The target is the bacterial UPF0102 protein H8696_03905.

Target sequence: MSRMLKDVGDRGEALAAAYLESKGCRILARNFRTKMGELDIVAQEPGNRVVFVEVKTRRGNLYGSGAEAVTAAKQRHLLLAAEVFLSQRKLWDLPMRFDVVEITWRGDEPLIRHIENAFGA

Starting binder sequence: QPRFLILKLFRSHPNSRFRDFISAVLAYFLDPDDDDDDDDDDDFLEFDEDEVFDRVIDKHFGGRRGIDRRRYYRLFRRVVRLLRAQ

The structures and outcomes described here are computed by a structural model: plausible predictions, but never measured.

The first design changes two binder loop residues, P14K and D31T. P14 makes no lasting contact with the target, and D31 only grazes target K35 and Q88. With these changes, the binder likely ranks above the starting design. K14 and T31 touch no more than their predecessors, and binder F44 leaves target M36, so the contacts don't explain the gain. This becomes the working design.

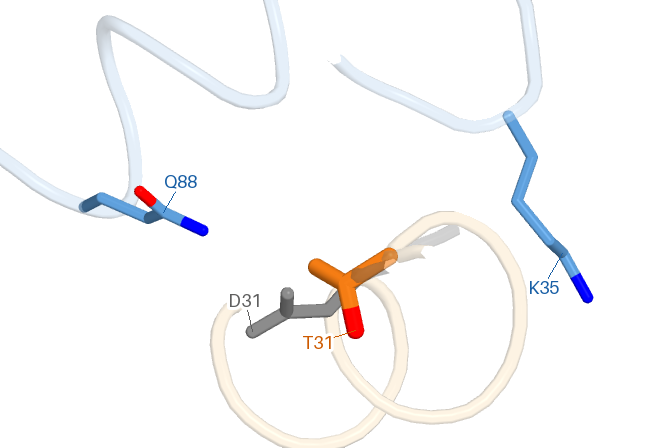
D31T near target K35 and Q88, with the old side chain gray, the new one orange and target residues blue. Throughout, dashed lines are the polar contacts of just the one model drawn; the text counts only contacts that most of the models share.

Next come F10W and L30E. In the binder's first helix, F10 rests on target S87 and W92; in its second, L30 lies against target M36 and V84 and shares a backbone hydrogen bond with K35. The variant brings a predicted loss of affinity. The binder shifts, W10 keeps only W92, and E30 trades the leucine's contacts for target F32. A carboxylate probably suits that greasy patch poorly, though either change could be responsible.

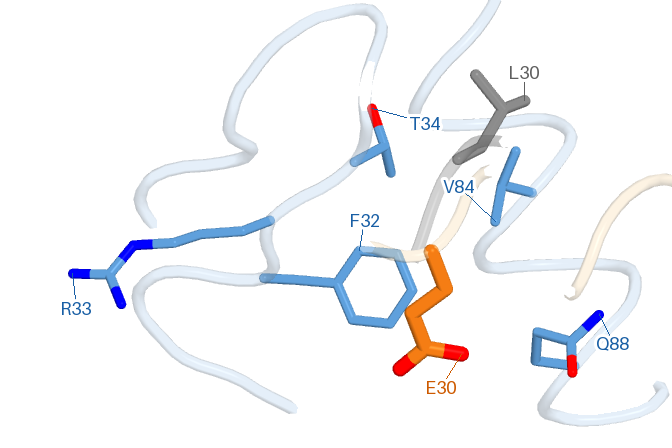
L30E with target F32, R33, T34, V84 and Q88, the old binder laid onto the new pose.

F10W is then paired with D20E, where the second helix's aspartate forms a salt bridge to target K90. Against the working design, this variant loses on predicted affinity. E20 keeps the bridge and W10 adds target L86 to S87 and W92, while binder Q86 lets go of target L80. The contacts offer no clear cause.

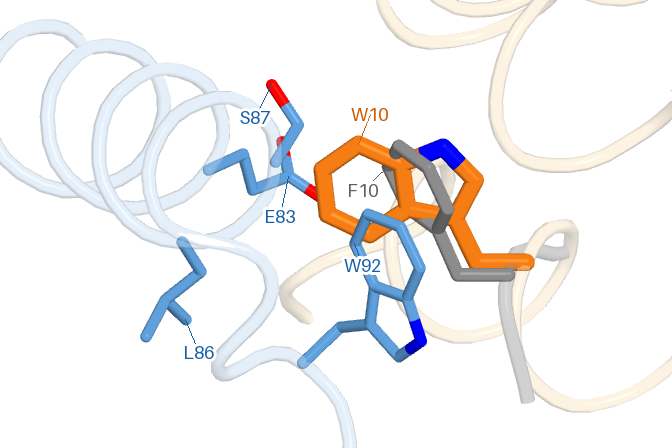
F10W with target E83, L86, S87 and W92.

The next design carries P2I and R11K. Near the binder's N-terminus, P2 sits against target G120, while R11 in the first helix hydrogen-bonds to the backbone of target W92 and L94. The predicted affinity trails the working design's by far, and no reliable bound arrangement emerges. Lysine may be unable to reproduce arginine's spread of hydrogen-bond donors, but losing the rigid proline could matter too.

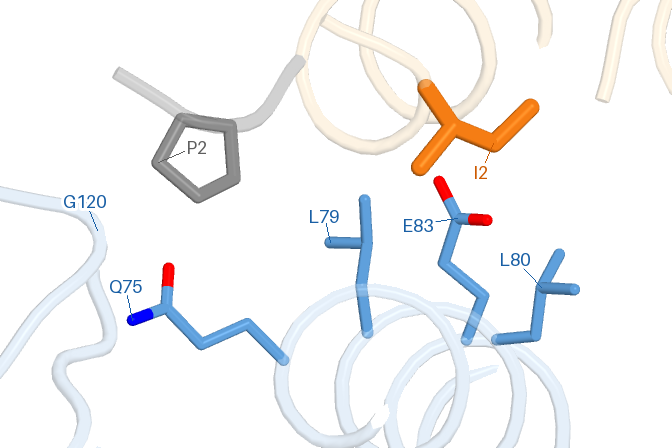
P2I with target Q75, L79, L80, E83 and G120, the variant laid onto the earlier design's pose.

L75I alters a residue in the binder's fourth helix that has no regular contact with the target. The model judges it detrimental. I75 stays off the interface too, so any effect is presumably indirect, perhaps because a beta-branched side chain sits less comfortably in a helix.

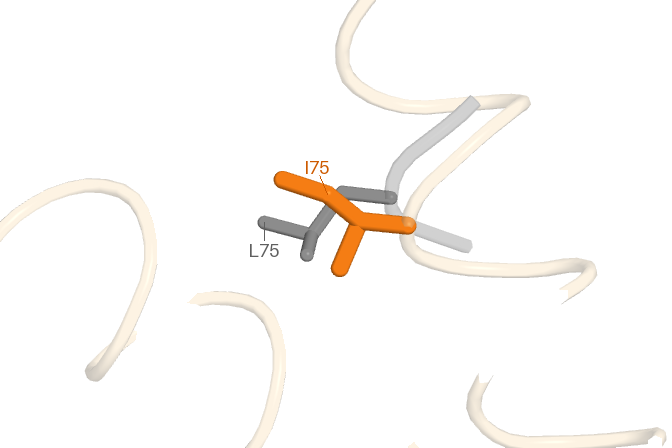
L75I, with no target residue near enough to draw.

R19Y replaces a second-helix arginine that lies against target W92 and pairs with D93. It leaves the binder far weaker in the prediction, with no dependable placement on the target. A stiff, uncharged ring probably cannot fit where the flexible, cationic arginine does.

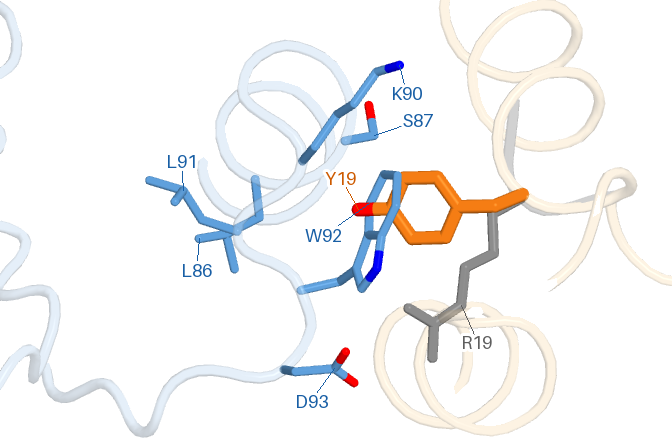
R19Y with target L86, S87, K90, L91, W92 and D93, the variant laid onto the earlier design's pose.

F4Y and F10N come together. F4, in the binder's N-terminal loop, nestles among target L79, E83, M96 and F98, and F10 covers S87 and W92. With both changes, the binder likely ranks far below the working design. Y4 hydrogen-bonds to the backbone of target G120 but leaves E83 and F98; N10 hydrogen-bonds to W92 but leaves S87. Binder L5 also loses its backbone bond to E83. The new polar contacts seem a poor exchange for snug aromatic packing.

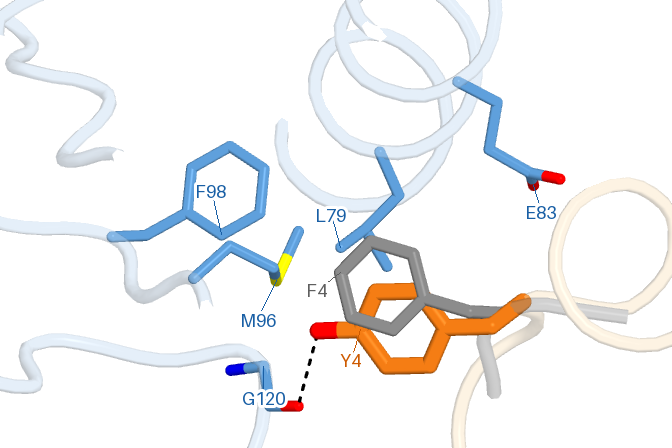
F4Y with target L79, E83, M96, F98 and G120.

F4W enlarges the ring in that same pocket, and L26F alters a second-helix residue that just brushes target E83 and S87. The variant shows a large predicted loss of affinity, and the model cannot settle on a complex. Crowding at either position is a plausible cause.

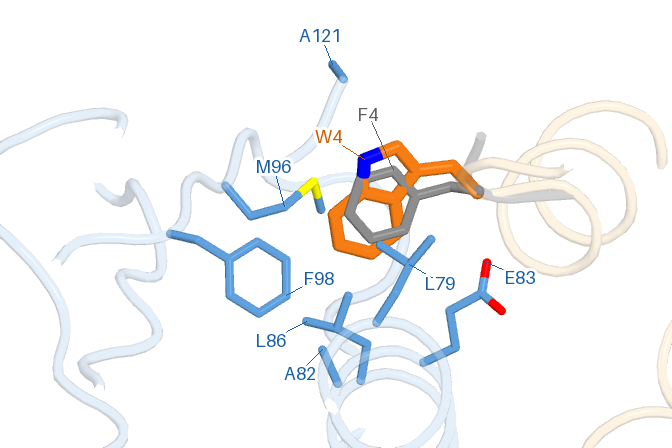
F4W with target L79, A82, E83, L86, M96, F98 and A121.

F10K and D20V replace the ring on target S87 and W92 and the acid paired with target K90. Against the working design, the variant loses heavily on predicted affinity. The binder moves: K10 forms a salt bridge with target E83, V20 lands on W92, and binder F4 and L5 lose their hold on E83. The lysine may be competing for the glutamate that anchors the first helix, although the lost K90 bridge could also contribute.

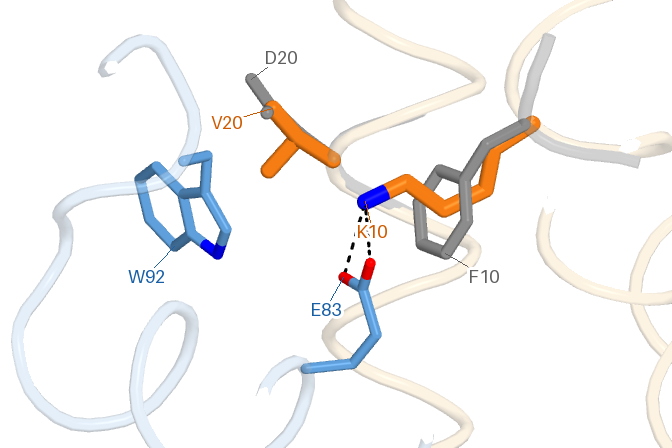
F10K and D20V with target E83 and W92, the old binder laid onto the new pose.

D20E, at the K90 bridge, now accompanies Q86I. The binder's C-terminal Q86 touches target L80 and hydrogen-bonds to E83. The affinity expected from this pair falls short of the working design's. E20 keeps its bridge and I86 lies against target R76 and L80, but both Q86's and L5's hydrogen bonds to E83 are gone. Leaving that carboxylate short of partners may be the cost.

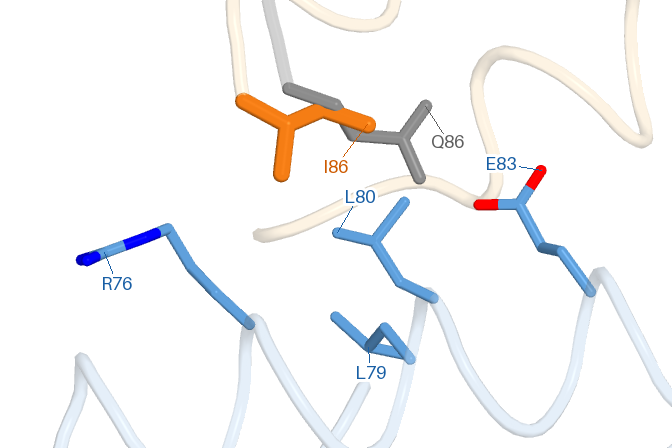
Q86I with target R76, L79, L80 and E83.

R19S and F29W both fall in the binder's second helix, where R19 engages target W92 and D93 and F29 skims target K35. The computed verdict is unfavorable. S19 hardly reaches W92, and binder K14 picks up the D93 salt bridge. W29 lies on K35 and M36 and takes over L30's backbone bond to K35. These mostly look like substitutes for existing contacts, and may not repay the lost packing on W92.

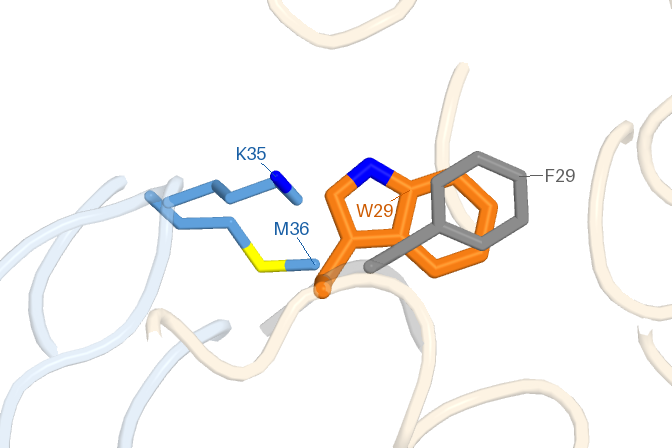
F29W with target K35 and M36, the old binder laid onto the new pose.

The next changes are S23T and D39Q. S23, in the second helix, lightly touches target S87 and W92, while D39 is in a loop with no persistent contact. Together they leave the binder stronger in the prediction. T23 hydrogen-bonds to the backbone of S87 and rests against S87 and Q88, whereas Q39 remains unengaged. Threonine's added methyl plausibly fills a small gap while keeping the hydroxyl, though its share of the gain is not isolated. Both changes enter the working design.

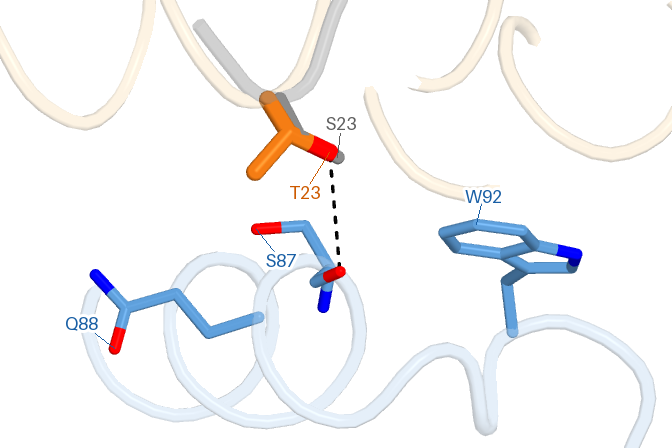
S23T with target S87, Q88 and W92.

R11Y and T23H replace two side chains that hydrogen-bond to target backbone, R11 at W92 and L94 and T23 at S87. With them, the binder likely ranks well below the working design and has no trustworthy docked position. Neither ring is likely to offer its donor where the old side chain did.

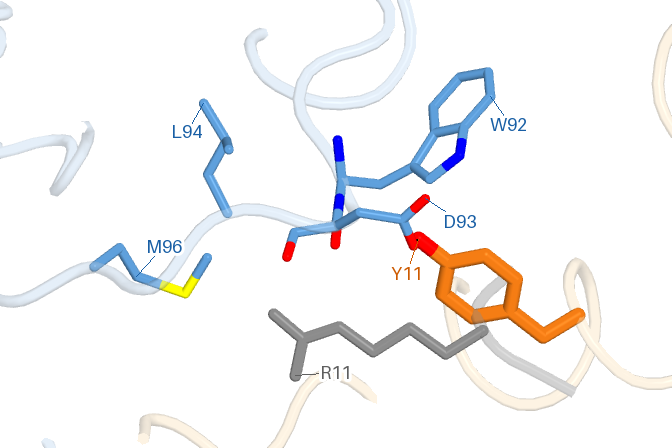
R11Y with target W92, D93, L94 and M96.

L30A trims the binder leucine that covers target M36 and V84 and bonds through its backbone to K35. The result is a predicted drop in affinity. A30 touches T34 and V84 but gives up M36 and the K35 bond. As with the earlier glutamate, this suggests that leucine's hydrophobic bulk holds the neighboring backbone in place.

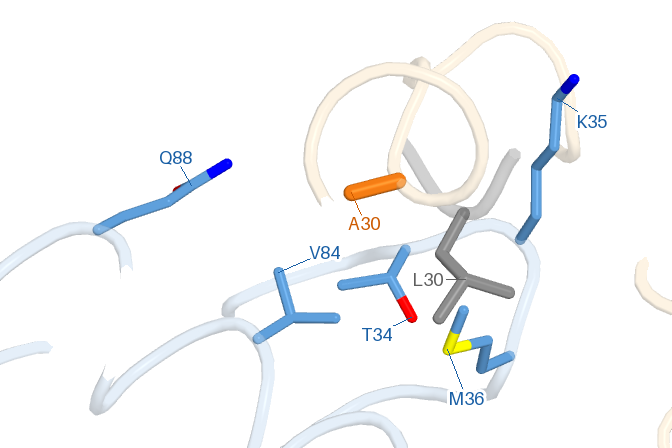
L30A with target T34, K35, M36, V84 and Q88.

R3L and F4E alter the binder's N-terminal loop, where R3 leans on target L79 and F4 fills the pocket by L79, E83, M96 and F98. Against the working design, this variant loses by a wide margin on predicted affinity, and no convincing complex forms. An acid in a hydrophobic pocket beside E83 is the likelier culprit, but R3L is not tested separately.

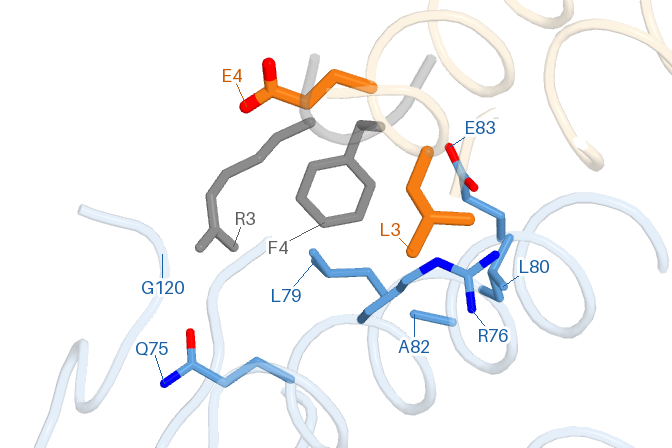
R3L and F4E with target Q75, R76, L79, L80, A82, E83 and G120, the variant laid onto the earlier design's pose.

L7A shortens a first-helix residue whose side chain touches target E83, L86, W92 and M96 and whose backbone hydrogen-bonds to E83. Its predicted affinity exceeds that of the working design. A7 keeps the backbone bond and the W92 contact, while binder F4 now reaches target F52 and P2 settles on F98 and F119. The smaller side chain probably lets the N-terminal segment seat more deeply. That seems to outweigh losing the binder's R19 bridge to D93, R11 bond to L94 and T23 contact with Q88. L7A joins the working design.

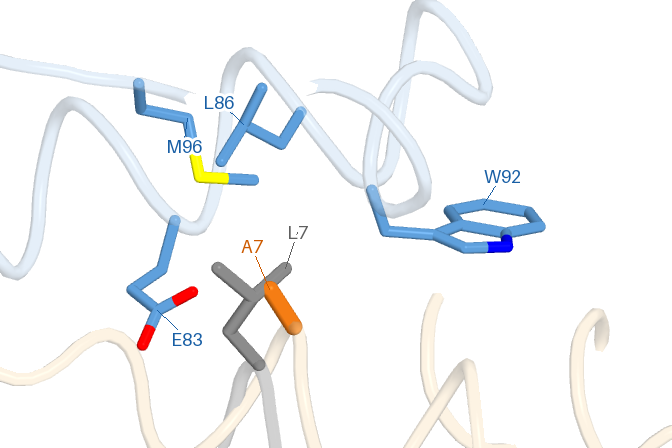
L7A with target E83, L86, W92 and M96.

D41P and Q86L follow. Binder D41, in a loop, glances off target K35 and M36, and binder Q86 lies on target L79 and L80 while hydrogen-bonding to E83. The model rates the pair as strongly detrimental and cannot place the binder with confidence. Leucine, like isoleucine before it, has no side-chain donor for E83, and proline may also distort the loop.

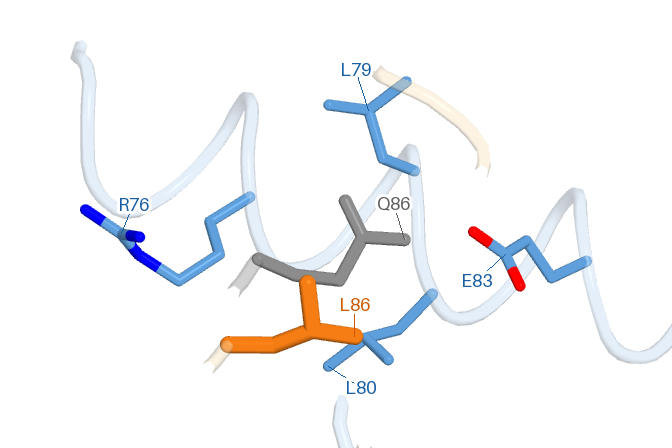
Q86L with target R76, L79, L80 and E83.

Q1Y changes the binder's first residue, which makes only slight contact with target F119 and G120, and F10R replaces the ring on S87 and W92. They leave the binder much weaker in the prediction, without a well-defined bound position. This fits a preference for phenylalanine at position 10, though the tyrosine may share the blame.

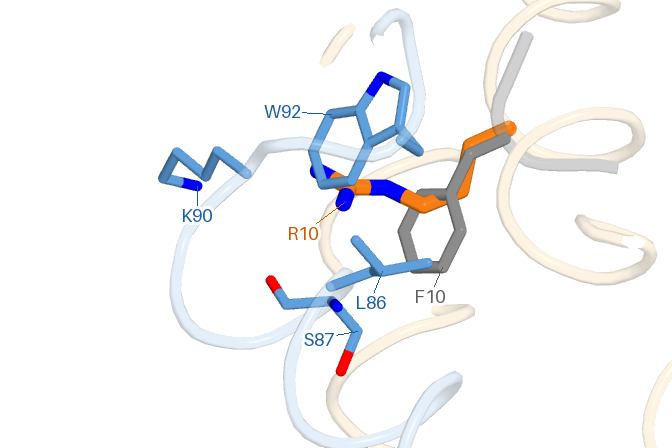
F10R with target L86, S87, K90 and W92, the variant laid onto the earlier design's pose.

The best design overall carries L7A, P14K, S23T, D31T and D39Q. It is predicted to bind far better than the starting design, through a confidently modelled interface.

Final binder sequence: QPRFLIAKLFRSHKNSRFRDFITAVLAYFLTPDDDDDDQDDDDFLEFDEDEVFDRVIDKHFGGRRGIDRRRYYRLFRRVVRLLRAQ

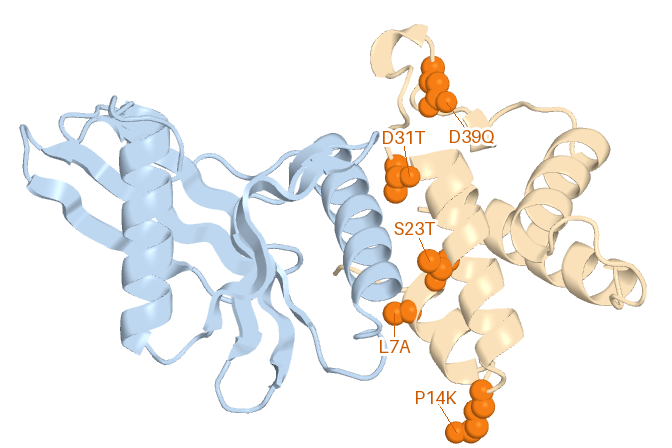
The final complex, with the target pale blue, the binder pale orange and the side chains that differ from the start as orange spheres.

The predictions favor a binder that caps target E83 with the backbone of residues 5 to 7, at the start of its first helix, and adds a hydrogen bond from binder Q86. Just before that helix, F4 fills the pocket lined by target F52, L79, L86, M96 and F98, and P2 rests on F98 and F119. A small side chain at binder position 7 appears to help them seat. Around target W92, the model prefers phenylalanine at binder position 10 and arginines at 11 and 19, the first bonding to W92's backbone and both lying against the residue. Binder position 30 wants a leucine-sized hydrophobe over target M36 and V84, and threonine at 23 may help, though it is not among the final design's main contacts.

The predictions argue against larger, polar or charged replacements for the binder's F4 and F10, rings in place of R11 or R19, a small or acidic residue at 30, and a purely hydrophobic one at 86. Many of these were tried only in pairs, so the firmest single-position evidence is for alanine at 7, arginine over tyrosine at 19, leucine over alanine at 30 and, away from the interface, leucine over isoleucine at 75.